# Tuning a nanobody against ClpS

The target is the ATP-dependent Clp protease adapter ClpS, from the Rhizobium/Agrobacterium group.

Target sequence: MANQVGLKQQTATKPKVERPKLYKVLLHNDDYTPREFVVLVLKVVFRMGEEASQKVMITAHRMGSCVVVVCPKDVAETKVTEAMDLAKDAEFPLMFTAEPEE

Starting nanobody (VHH), numbered sequentially rather than by an antibody scheme: QVQLQESGGGLVQAGGSLRLSCTYSGQTEGIVRSGWFRQAPGKERETVATIDIFTGKTQYADAVKGRFTISRDNAKDTVYLEMNSLKPEDTAVYYCASRLLSLSSRGQYNWGQGTQVTVSS

The predicted pose of the binder on its target:
């Protein structure tokens, strides 16, 4: 008897992606990176003002981490790479990560 | 854009002392490391001393250890080189340089114009 199951899978077509999935960029606390350097990275990579950068740095210190920005995956990964490359150049163990918002 | 201005060079007798100053101006917020370099006639430019702006950690060339001290005053955007027990072989043009935290020019130093130090015997 004819097998019809395999043919049905070829007709399933999804619409184009309607919007990008969003990612959180997180700053993680550590005991070695100077606080002034953390603030500088937030300003340079994330274009944050002085007051906002200080608040993010303090929150990460108190809570262990802080969300810096929510953005599409490619942007989040680029920002994490840029921030961690600057930290490596300055020889600090500063860590950022990107994870799905949902 | 960061501008660097050296001062304090001059003529001094062997065994004497000088203090060089380097003042930054312009967009100084991103300076992460500063240093002093020197170039004697016919020689390549060499590192004399460096200082990390945030931690104060210093490094010195072997030839100047125990005689030279690099220090910083972040409030004045100034780095100093205190040179003691000067020798004729310390004669050179001394350059201040700073490295900015920048995505586009990572690792590059910005240089001052230099100040002459001449140590007579």
């Amino acid at each position: 008897m004819a097998n019809q199951v395999g043919l049905k899978q070829q007709t399933a077509t999804k619409p184009k992606v309607e919007r990008p999935k969003l990612y959180k960029v997180l700053l993680h606390n550590d005991d070695y990176t100077p606080r002034e350097f953390v603030v500088l990275v937030l300003k340079v990579v994330f274009r944050m003002g002085e007051e906002a950068s200080q608040k993010v740095m303090i929150t990460a210190h108190r809570m262990g981490s802080c969300v810096v920005v929510v953005c599409p995956k490619d942007v989040a990964e680029t920002k994490v790479t840029e921030a961690m490359d600057l930290a490596k150049d300055a020889e600090f163990p500063l860590m950022f990560t990107a994870e799905p918002e949902e | 854009q960061v501008q660097l201005q050296e001062s304090g060079g001059g003529l001094v007798q062997a065994g004497g002392s000088l203090r060089l100053s380097c003042t930054y101006s312009g967009q100084t917020e991103g300076i992460v490391r500063s240093g002093w370099f020197r170039q004697a006639p016919g020689k390549e430019r060499e590192t004399v001393a460096t200082i990390d702006i945030f931690t104060g950690k210093t490094q010195y060339a072997d030839a100047v250890k125990g005689r030279f001290t690099i220090s910083r005053d972040n409030a004045k955007d100034t780095v100093y080189l205190e040179m003691n027990s000067l020798k004729p072989e310390d004669t050179a043009v001394y350059y201040c340089a700073s490295r900015l935290l920048s995505l586009s020019s990572r690792g590059q130093y910005n240089w001052g114009q230099g100040t002459q130090v001449t140590v007579s015997s």

All structures and effects on binding here are computed rather than measured, and reflect how a structure prediction model judges the interface.

## CDR3 and the target's helices

What does p.Leu103Val, in the binder's CDR3 loop, do? Predicted binding is improved over the starting design. Leu103 rests against Glu82 and Leu86 on a target helix, while the shorter valine keeps only the Glu82 contact. Nearby, the binder's Arg106 gains packing against target Asp85, so the smaller side chain may let the loop settle more comfortably along this acidic helix. Val103 is carried forward.

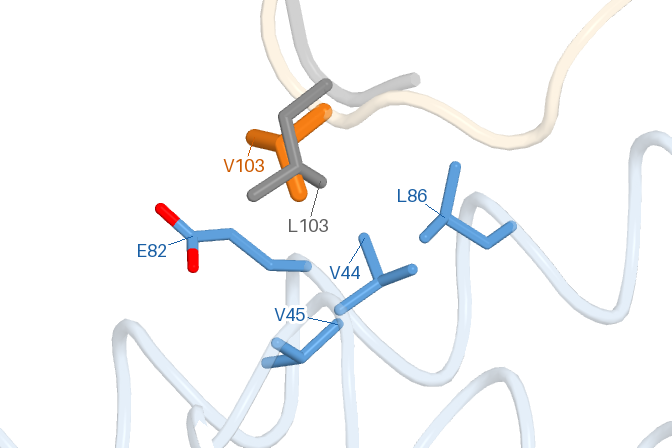
The p.Leu103Val site, with the old side chain in gray, the new one in orange, and target Val44, Val45, Glu82 and Leu86 in blue. In every panel, a dashed line is a polar contact in that particular model; a bond that most other predictions lack is treated as absent in the text.

How does p.Gly30Leu/p.Arg33Trp/p.Leu101Phe, which adds hydrophobic bulk to CDR1 and CDR3, fare? Predicted affinity is much lower than for the best design so far. Leu30 only grazes target Leu40, as glycine does, along with Val44, and position 33 has no stable partner before or after. Phe101 keeps the leucine's contacts with target Phe37, Leu40, Val41 and Leu86 and adds Val44, while the binder's Phe54 trades target Pro34 for Phe92. The extra bulk may shift how the nanobody sits, but this variant cannot single out one mutation.

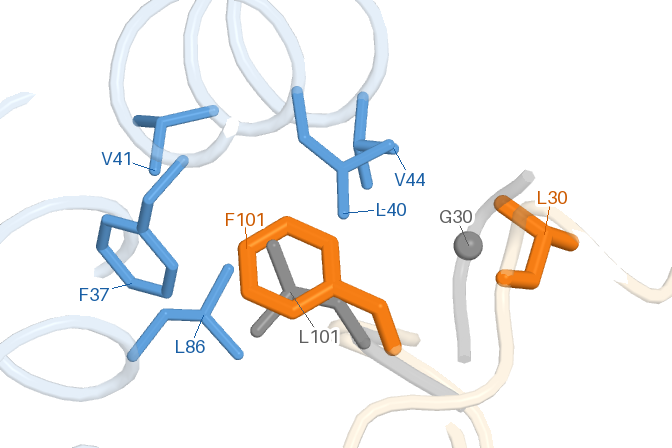
The p.Leu101Phe and p.Gly30Leu sites with target Phe37, Leu40, Val41, Val44 and Leu86.

## CDR2 and the patch around target Phe37

What happens with p.Phe54Ser in CDR2? This variant is expected to be a far weaker binder. In the best design so far, the Phe54 ring lies across target Pro34, Glu36, Phe37 and Leu40, where a loop meets a helix. With serine, the model cannot place the nanobody reliably. A small polar side chain probably cannot cover this largely nonpolar patch.

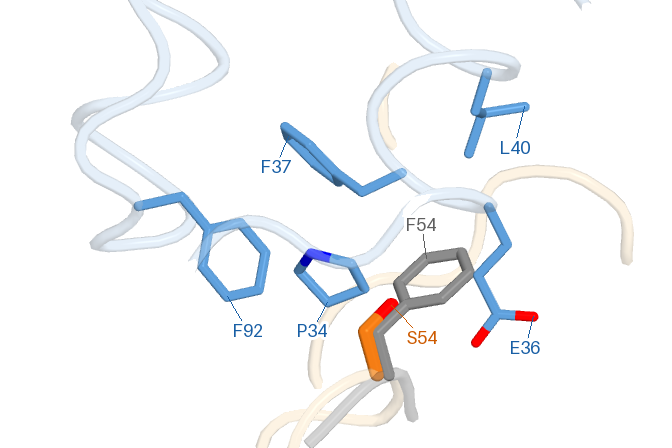
The p.Phe54Ser site with target Pro34, Glu36, Phe37, Leu40 and Phe92.

And p.Phe54Tyr, at the same position? Predicted binding is reduced, though less severely than with serine. Tyr54 still lies against target Pro34, Glu36 and Phe37 but loses Leu40. The ring seems to preserve most of the fit, while the added hydroxyl may be awkward to accommodate. Phe54 stays.

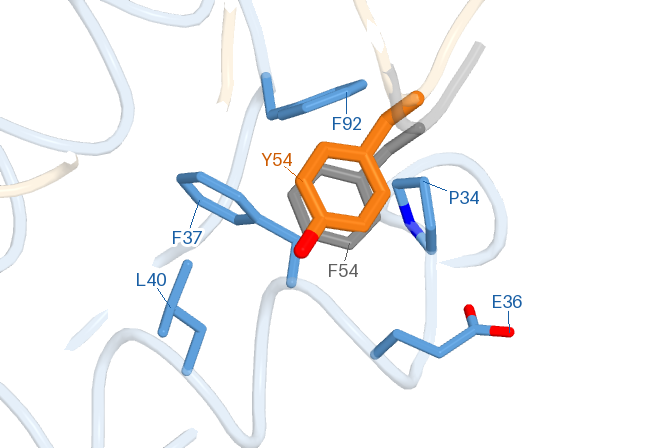
A view of p.Phe54Tyr beside target Pro34, Glu36, Phe37, Leu40 and Phe92.

What comes of changing CDR2 and CDR3 together with p.Phe54Leu/p.Leu101Ala/p.Arg106Tyr? Predicted affinity is far lower. No trustworthy bound arrangement emerges, so only the old contacts offer clues. The binder gives up the Phe54 ring, most of the Leu101 side chain that sits among the target's hydrophobic residues, and the Arg106 charge that pairs with target Asp85 and Asp89. Any of these losses could matter.

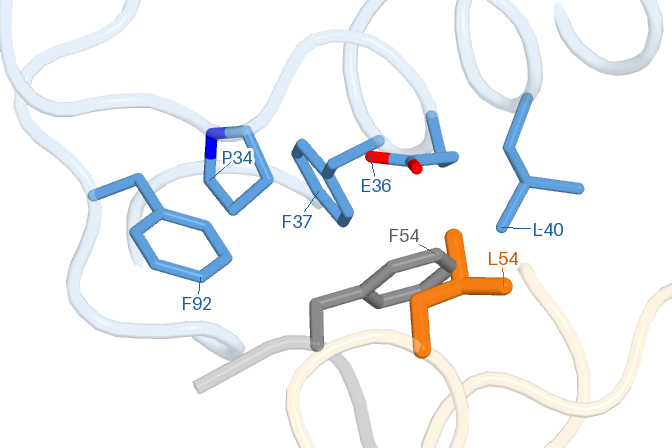
The p.Phe54Leu site with target Pro34, Glu36, Phe37, Leu40 and Phe92.

What about p.Val32Ile/p.Phe54Ile/p.Arg106Gly, with a mutation in each CDR? Predicted binding is sharply reduced, and the nanobody's placement is again uncertain. The mutations enlarge Val32, which leans on target Phe37, replace the flat Phe54 ring with a branched chain, and remove the Arg106 side chain with its salt bridges. Disturbing both hydrophobic and charged contacts is a plausible cause, though their shares cannot be separated.

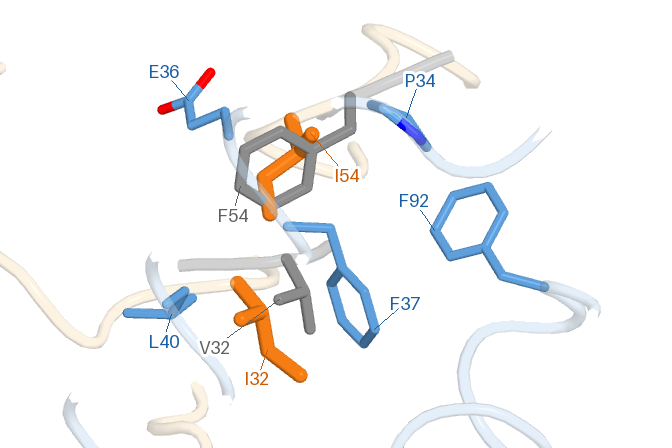
The p.Phe54Ile and p.Val32Ile sites with target Pro34, Glu36, Phe37, Leu40 and Phe92.

## Along CDR3 and CDR1

How does the design respond to p.Ser102Gly in CDR3? It is expected to be a much weaker binder. Ser102 merely brushes target Val44 and Leu86, yet with glycine the model finds no dependable way to dock the nanobody. Such faint contacts do not explain the result. One possibility is that glycine loosens the backbone between the binder's Leu101 and Val103, both of which rest on the target.

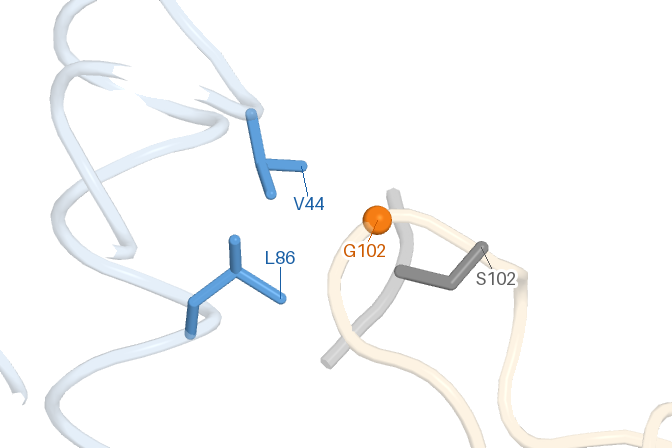
The p.Ser102Gly site with target Val44 and Leu86.

Where does p.Glu29Phe/p.Arg106Lys, which alters charged residues in CDR1 and CDR3, lead? Predicted affinity is much lower, and the modelled complex is too uncertain to read. Phenylalanine cannot reproduce the salt bridge from Glu29 to target Lys43. Lysine keeps the positive charge at 106 but lacks arginine's broad guanidinium group, which may be needed to span target Asp85 and Asp89. Either mutation, or both, could be responsible.

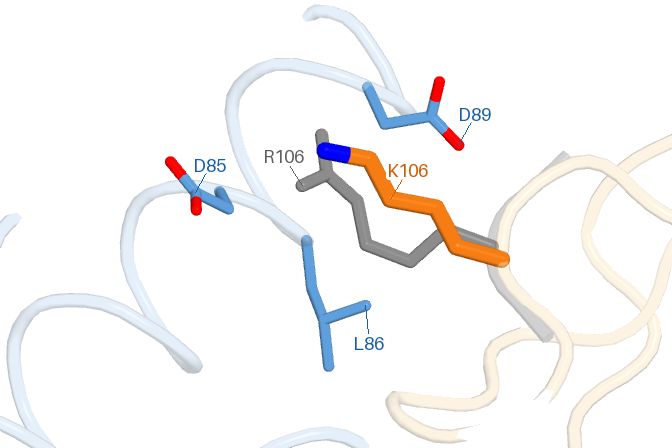
The p.Arg106Lys site with target Asp85, Leu86 and Asp89.

What does p.Gly30His do in CDR1? Predicted affinity is higher. Where glycine hardly reaches target Leu40, histidine sits against it, and the binder's Leu101 also picks up target Val44. The ring probably extends coverage of the hydrophobic surface while remaining polar enough to face water. His30 joins Val103 in the best design so far.

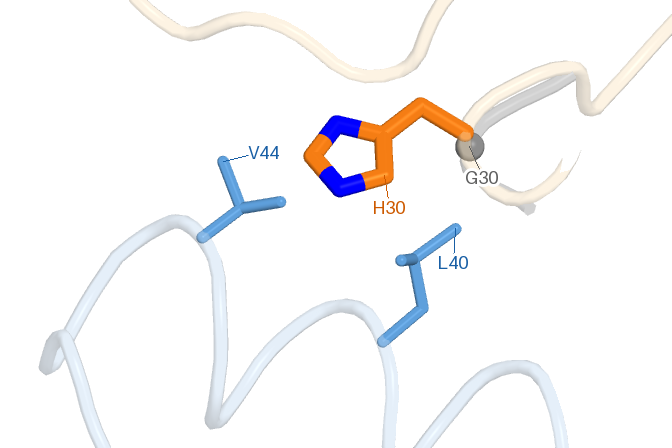
A view of p.Gly30His beside target Leu40 and Val44.

What is the effect of p.Ser34Leu/p.Tyr109Trp, in CDR1 and CDR3 respectively? The variant is expected to be a stronger binder, and both mutations are kept. Neither position makes lasting contact with the target before or after, and the binder's Phe54 even loses its contact with target Leu40. The contacts therefore leave the gain unexplained, although one or both larger side chains might support the loops from within the nanobody.

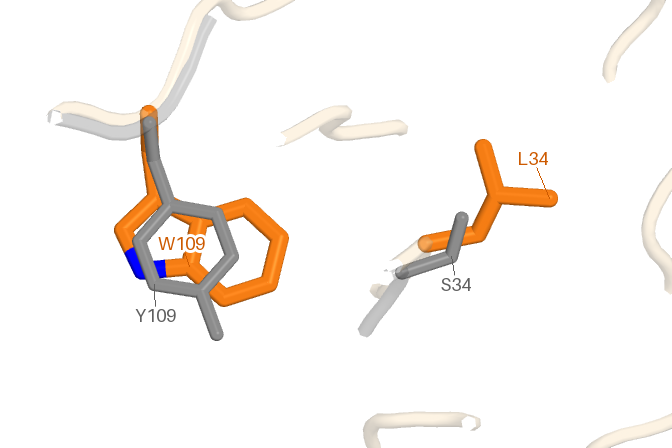
The p.Ser34Leu and p.Tyr109Trp sites, with no target residue close enough to be drawn.

## The edge near target Ala90, Glu91 and Phe92

What follows from p.Asp52Gly in CDR2? Predicted binding is reduced relative to the best design so far. Asp52 lightly touches target Phe92, and glycine loses this, although the binder's Phe54 regains target Leu40. These small shifts explain little. Aspartate may help shape the loop that presents Phe54, and it stays in the design.

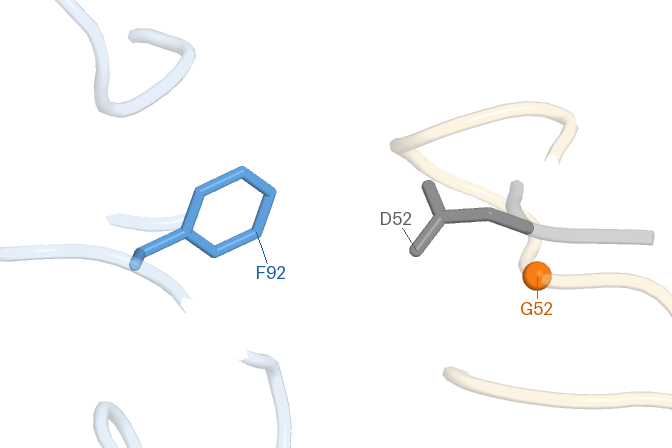
The p.Asp52Gly site with target Phe92.

How does p.Val32Tyr/p.Ile53Val/p.Lys57Arg, spanning CDR1 and CDR2, turn out? Predicted binding is improved, and all three mutations are carried forward. Val32 by now only skims target Leu40, whereas Tyr32 rests on target Ala90. Arg57 forms a salt bridge to target Glu91 that lysine does not, and the binder's Arg33 pairs with the same glutamate. Position 53 has no regular contact either way.

Elsewhere, binder Phe54 recovers target Leu40, binder Leu101 loses target Val44, and binder Asp52 comes close to the like charge of Glu91. The new packing and salt bridges plausibly outweigh that repulsion, but the gain belongs to the set of mutations as a whole.

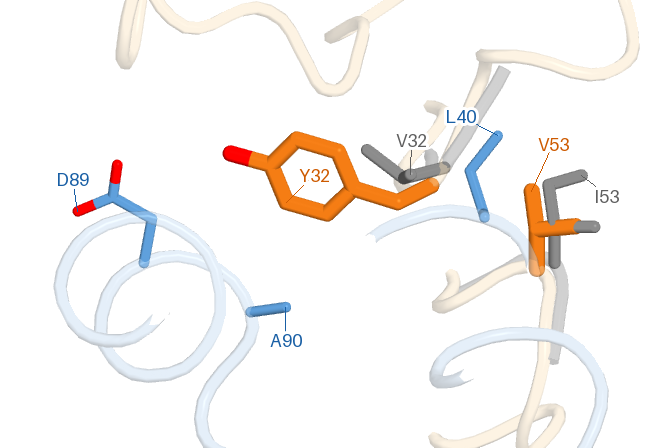
The p.Val32Tyr and p.Ile53Val sites with target Leu40, Asp89 and Ala90.

What if that CDR1 position changes again, through p.Tyr32Asp? Predicted affinity is lower. Asp32 gives up target Ala90 and finds no steady replacement. The binder also loses Arg33's salt bridge to target Glu91 and Phe54's contact with target Leu40, and moving binder Asp52 away from Glu91 does not make up for it. A short, negative side chain is probably a poor match for an already acidic edge, so Tyr32 remains.

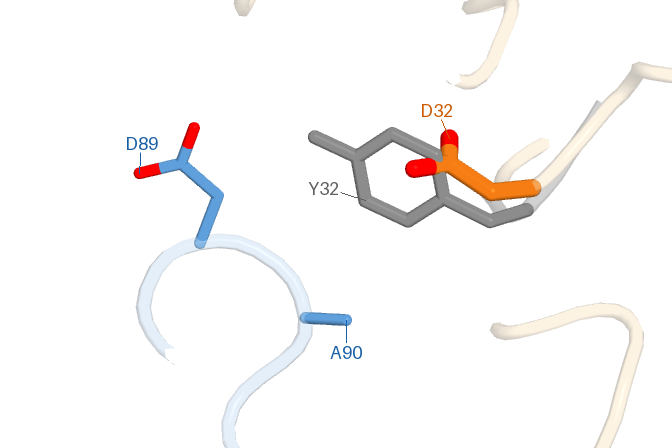
A view of p.Tyr32Asp beside target Asp89 and Ala90.

## The hydrophobic centre and its charged rim

What does p.Leu101Val do in CDR3? Predicted binding is essentially unchanged. Valine keeps the contacts with target Phe37, Leu40, Val41 and Leu86 and adds Val44. The binder's Tyr32 and Arg106 also gain packing against target Phe37 and Asp89, respectively. The site appears to accept a somewhat smaller aliphatic side chain, but the added contacts bring no clear benefit, and the best design so far keeps Leu101.

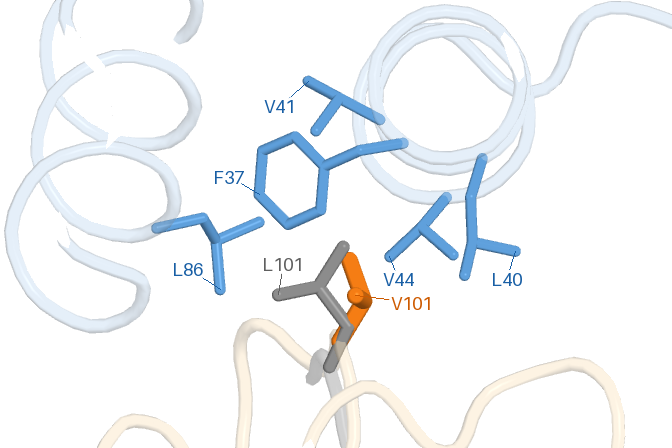
The p.Leu101Val site with target Phe37, Leu40, Val41, Val44 and Leu86.

And p.Leu101Phe on its own? This is expected to be a far weaker binder. Phe101 touches the same target residues as valine does, and the binder's Tyr32 gains a hydrogen bond to target Asp89. However, His30 comes off target Leu40, and Arg106 loses its salt bridge to target Asp89. The ring seems too large to fit without displacing neighbouring contacts, which may also have hurt the earlier triple variant containing it.

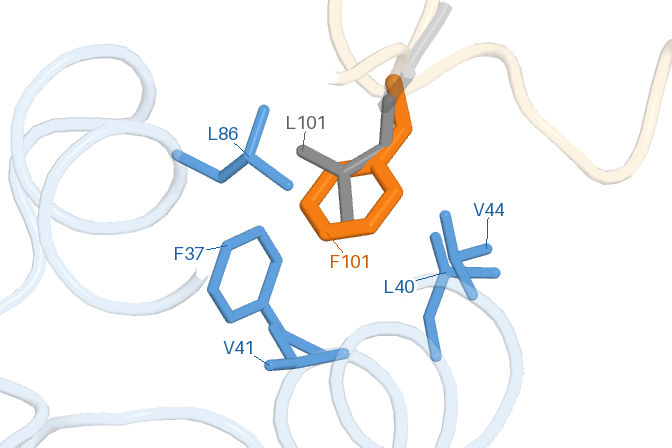
A view of p.Leu101Phe beside target Phe37, Leu40, Val41, Val44 and Leu86.

How does p.Arg33Lys/p.Phe54Trp/p.Arg106His, spread over all three CDRs, compare? Predicted binding is greatly reduced, and the variant is set aside. Lys33 retains the salt bridge to target Glu91, and Trp54 covers the same target residues as phenylalanine. His106 lies against target Asp85, Leu86 and Asp89, but offers a hydrogen bond to Asp89 in place of arginine's salt bridges. The backbone of binder Gly107 also hydrogen-bonds to Asp89, and binder Asp52 no longer sits close to Glu91. Lost charge pairing is a plausible cause, though the bulkier Trp54 or the change at 33 could contribute.

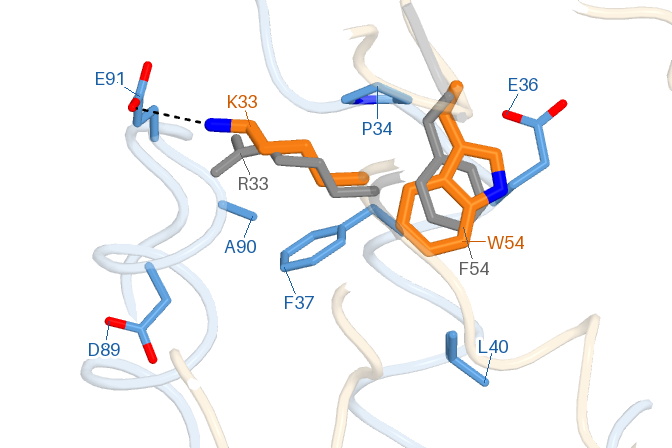
The p.Phe54Trp and p.Arg33Lys sites with target Pro34, Glu36, Phe37, Leu40, Asp89, Ala90 and Glu91.

## The whole interface

The best design overall carries p.Gly30His/p.Val32Tyr/p.Ser34Leu/p.Ile53Val/p.Lys57Arg/p.Leu103Val/p.Tyr109Trp. Its predicted affinity is much higher than that of the starting design, and its interface is modelled with confidence.

Final sequence: QVQLQESGGGLVQAGGSLRLSCTYSGQTEHIYRLGWFRQAPGKERETVATIDVFTGRTQYADAVKGRFTISRDNAKDTVYLEMNSLKPEDTAVYYCASRLLSVSSRGQWNWGQGTQVTVSS

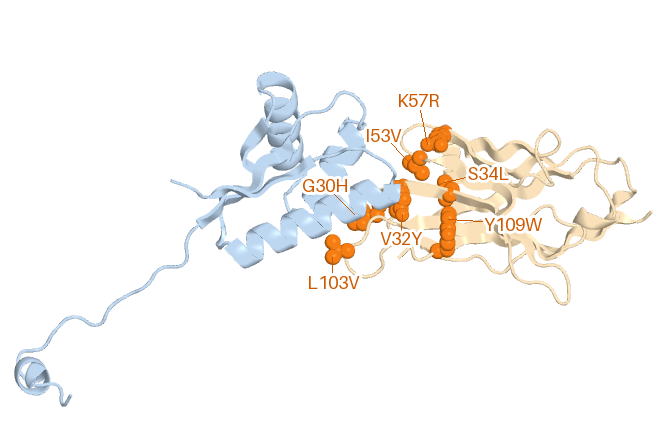
The whole final complex, with the target in pale blue, the binder in pale orange and the side chains that differ from the start as orange spheres.

The predictions favor a binder that covers the hydrophobic surface of ClpS with side chains of well-matched size. Binder position 54 does best with phenylalanine, lying over target Pro34, Glu36, Phe37 and Leu40. Position 101 suits leucine or valine, set among target Phe37, Leu40, Val41 and Leu86. Around these, the preferred residues are histidine at 30 against target Leu40, tyrosine at 32 against target Ala90 and a compact valine at 103 against target Glu82.

Along the acidic rim, the predictions favor positive charge: Arg106 facing target Asp85 and Asp89, and Arg33 and Arg57 facing target Glu91. This evidence is less direct, since those positions change only alongside others. The same caution applies to the binder's Leu34 and Trp109, which are favored as a pair without steady target contact.

The changes to avoid in the binder are serine or tyrosine at 54, phenylalanine at 101, aspartate at 32, and glycine at 52 or 102, even though the latter two positions scarcely meet the target. Every variant that replaces Arg106 also has much lower predicted affinity, so the safer course is to keep that arginine and leave room for it to reach the target's aspartates.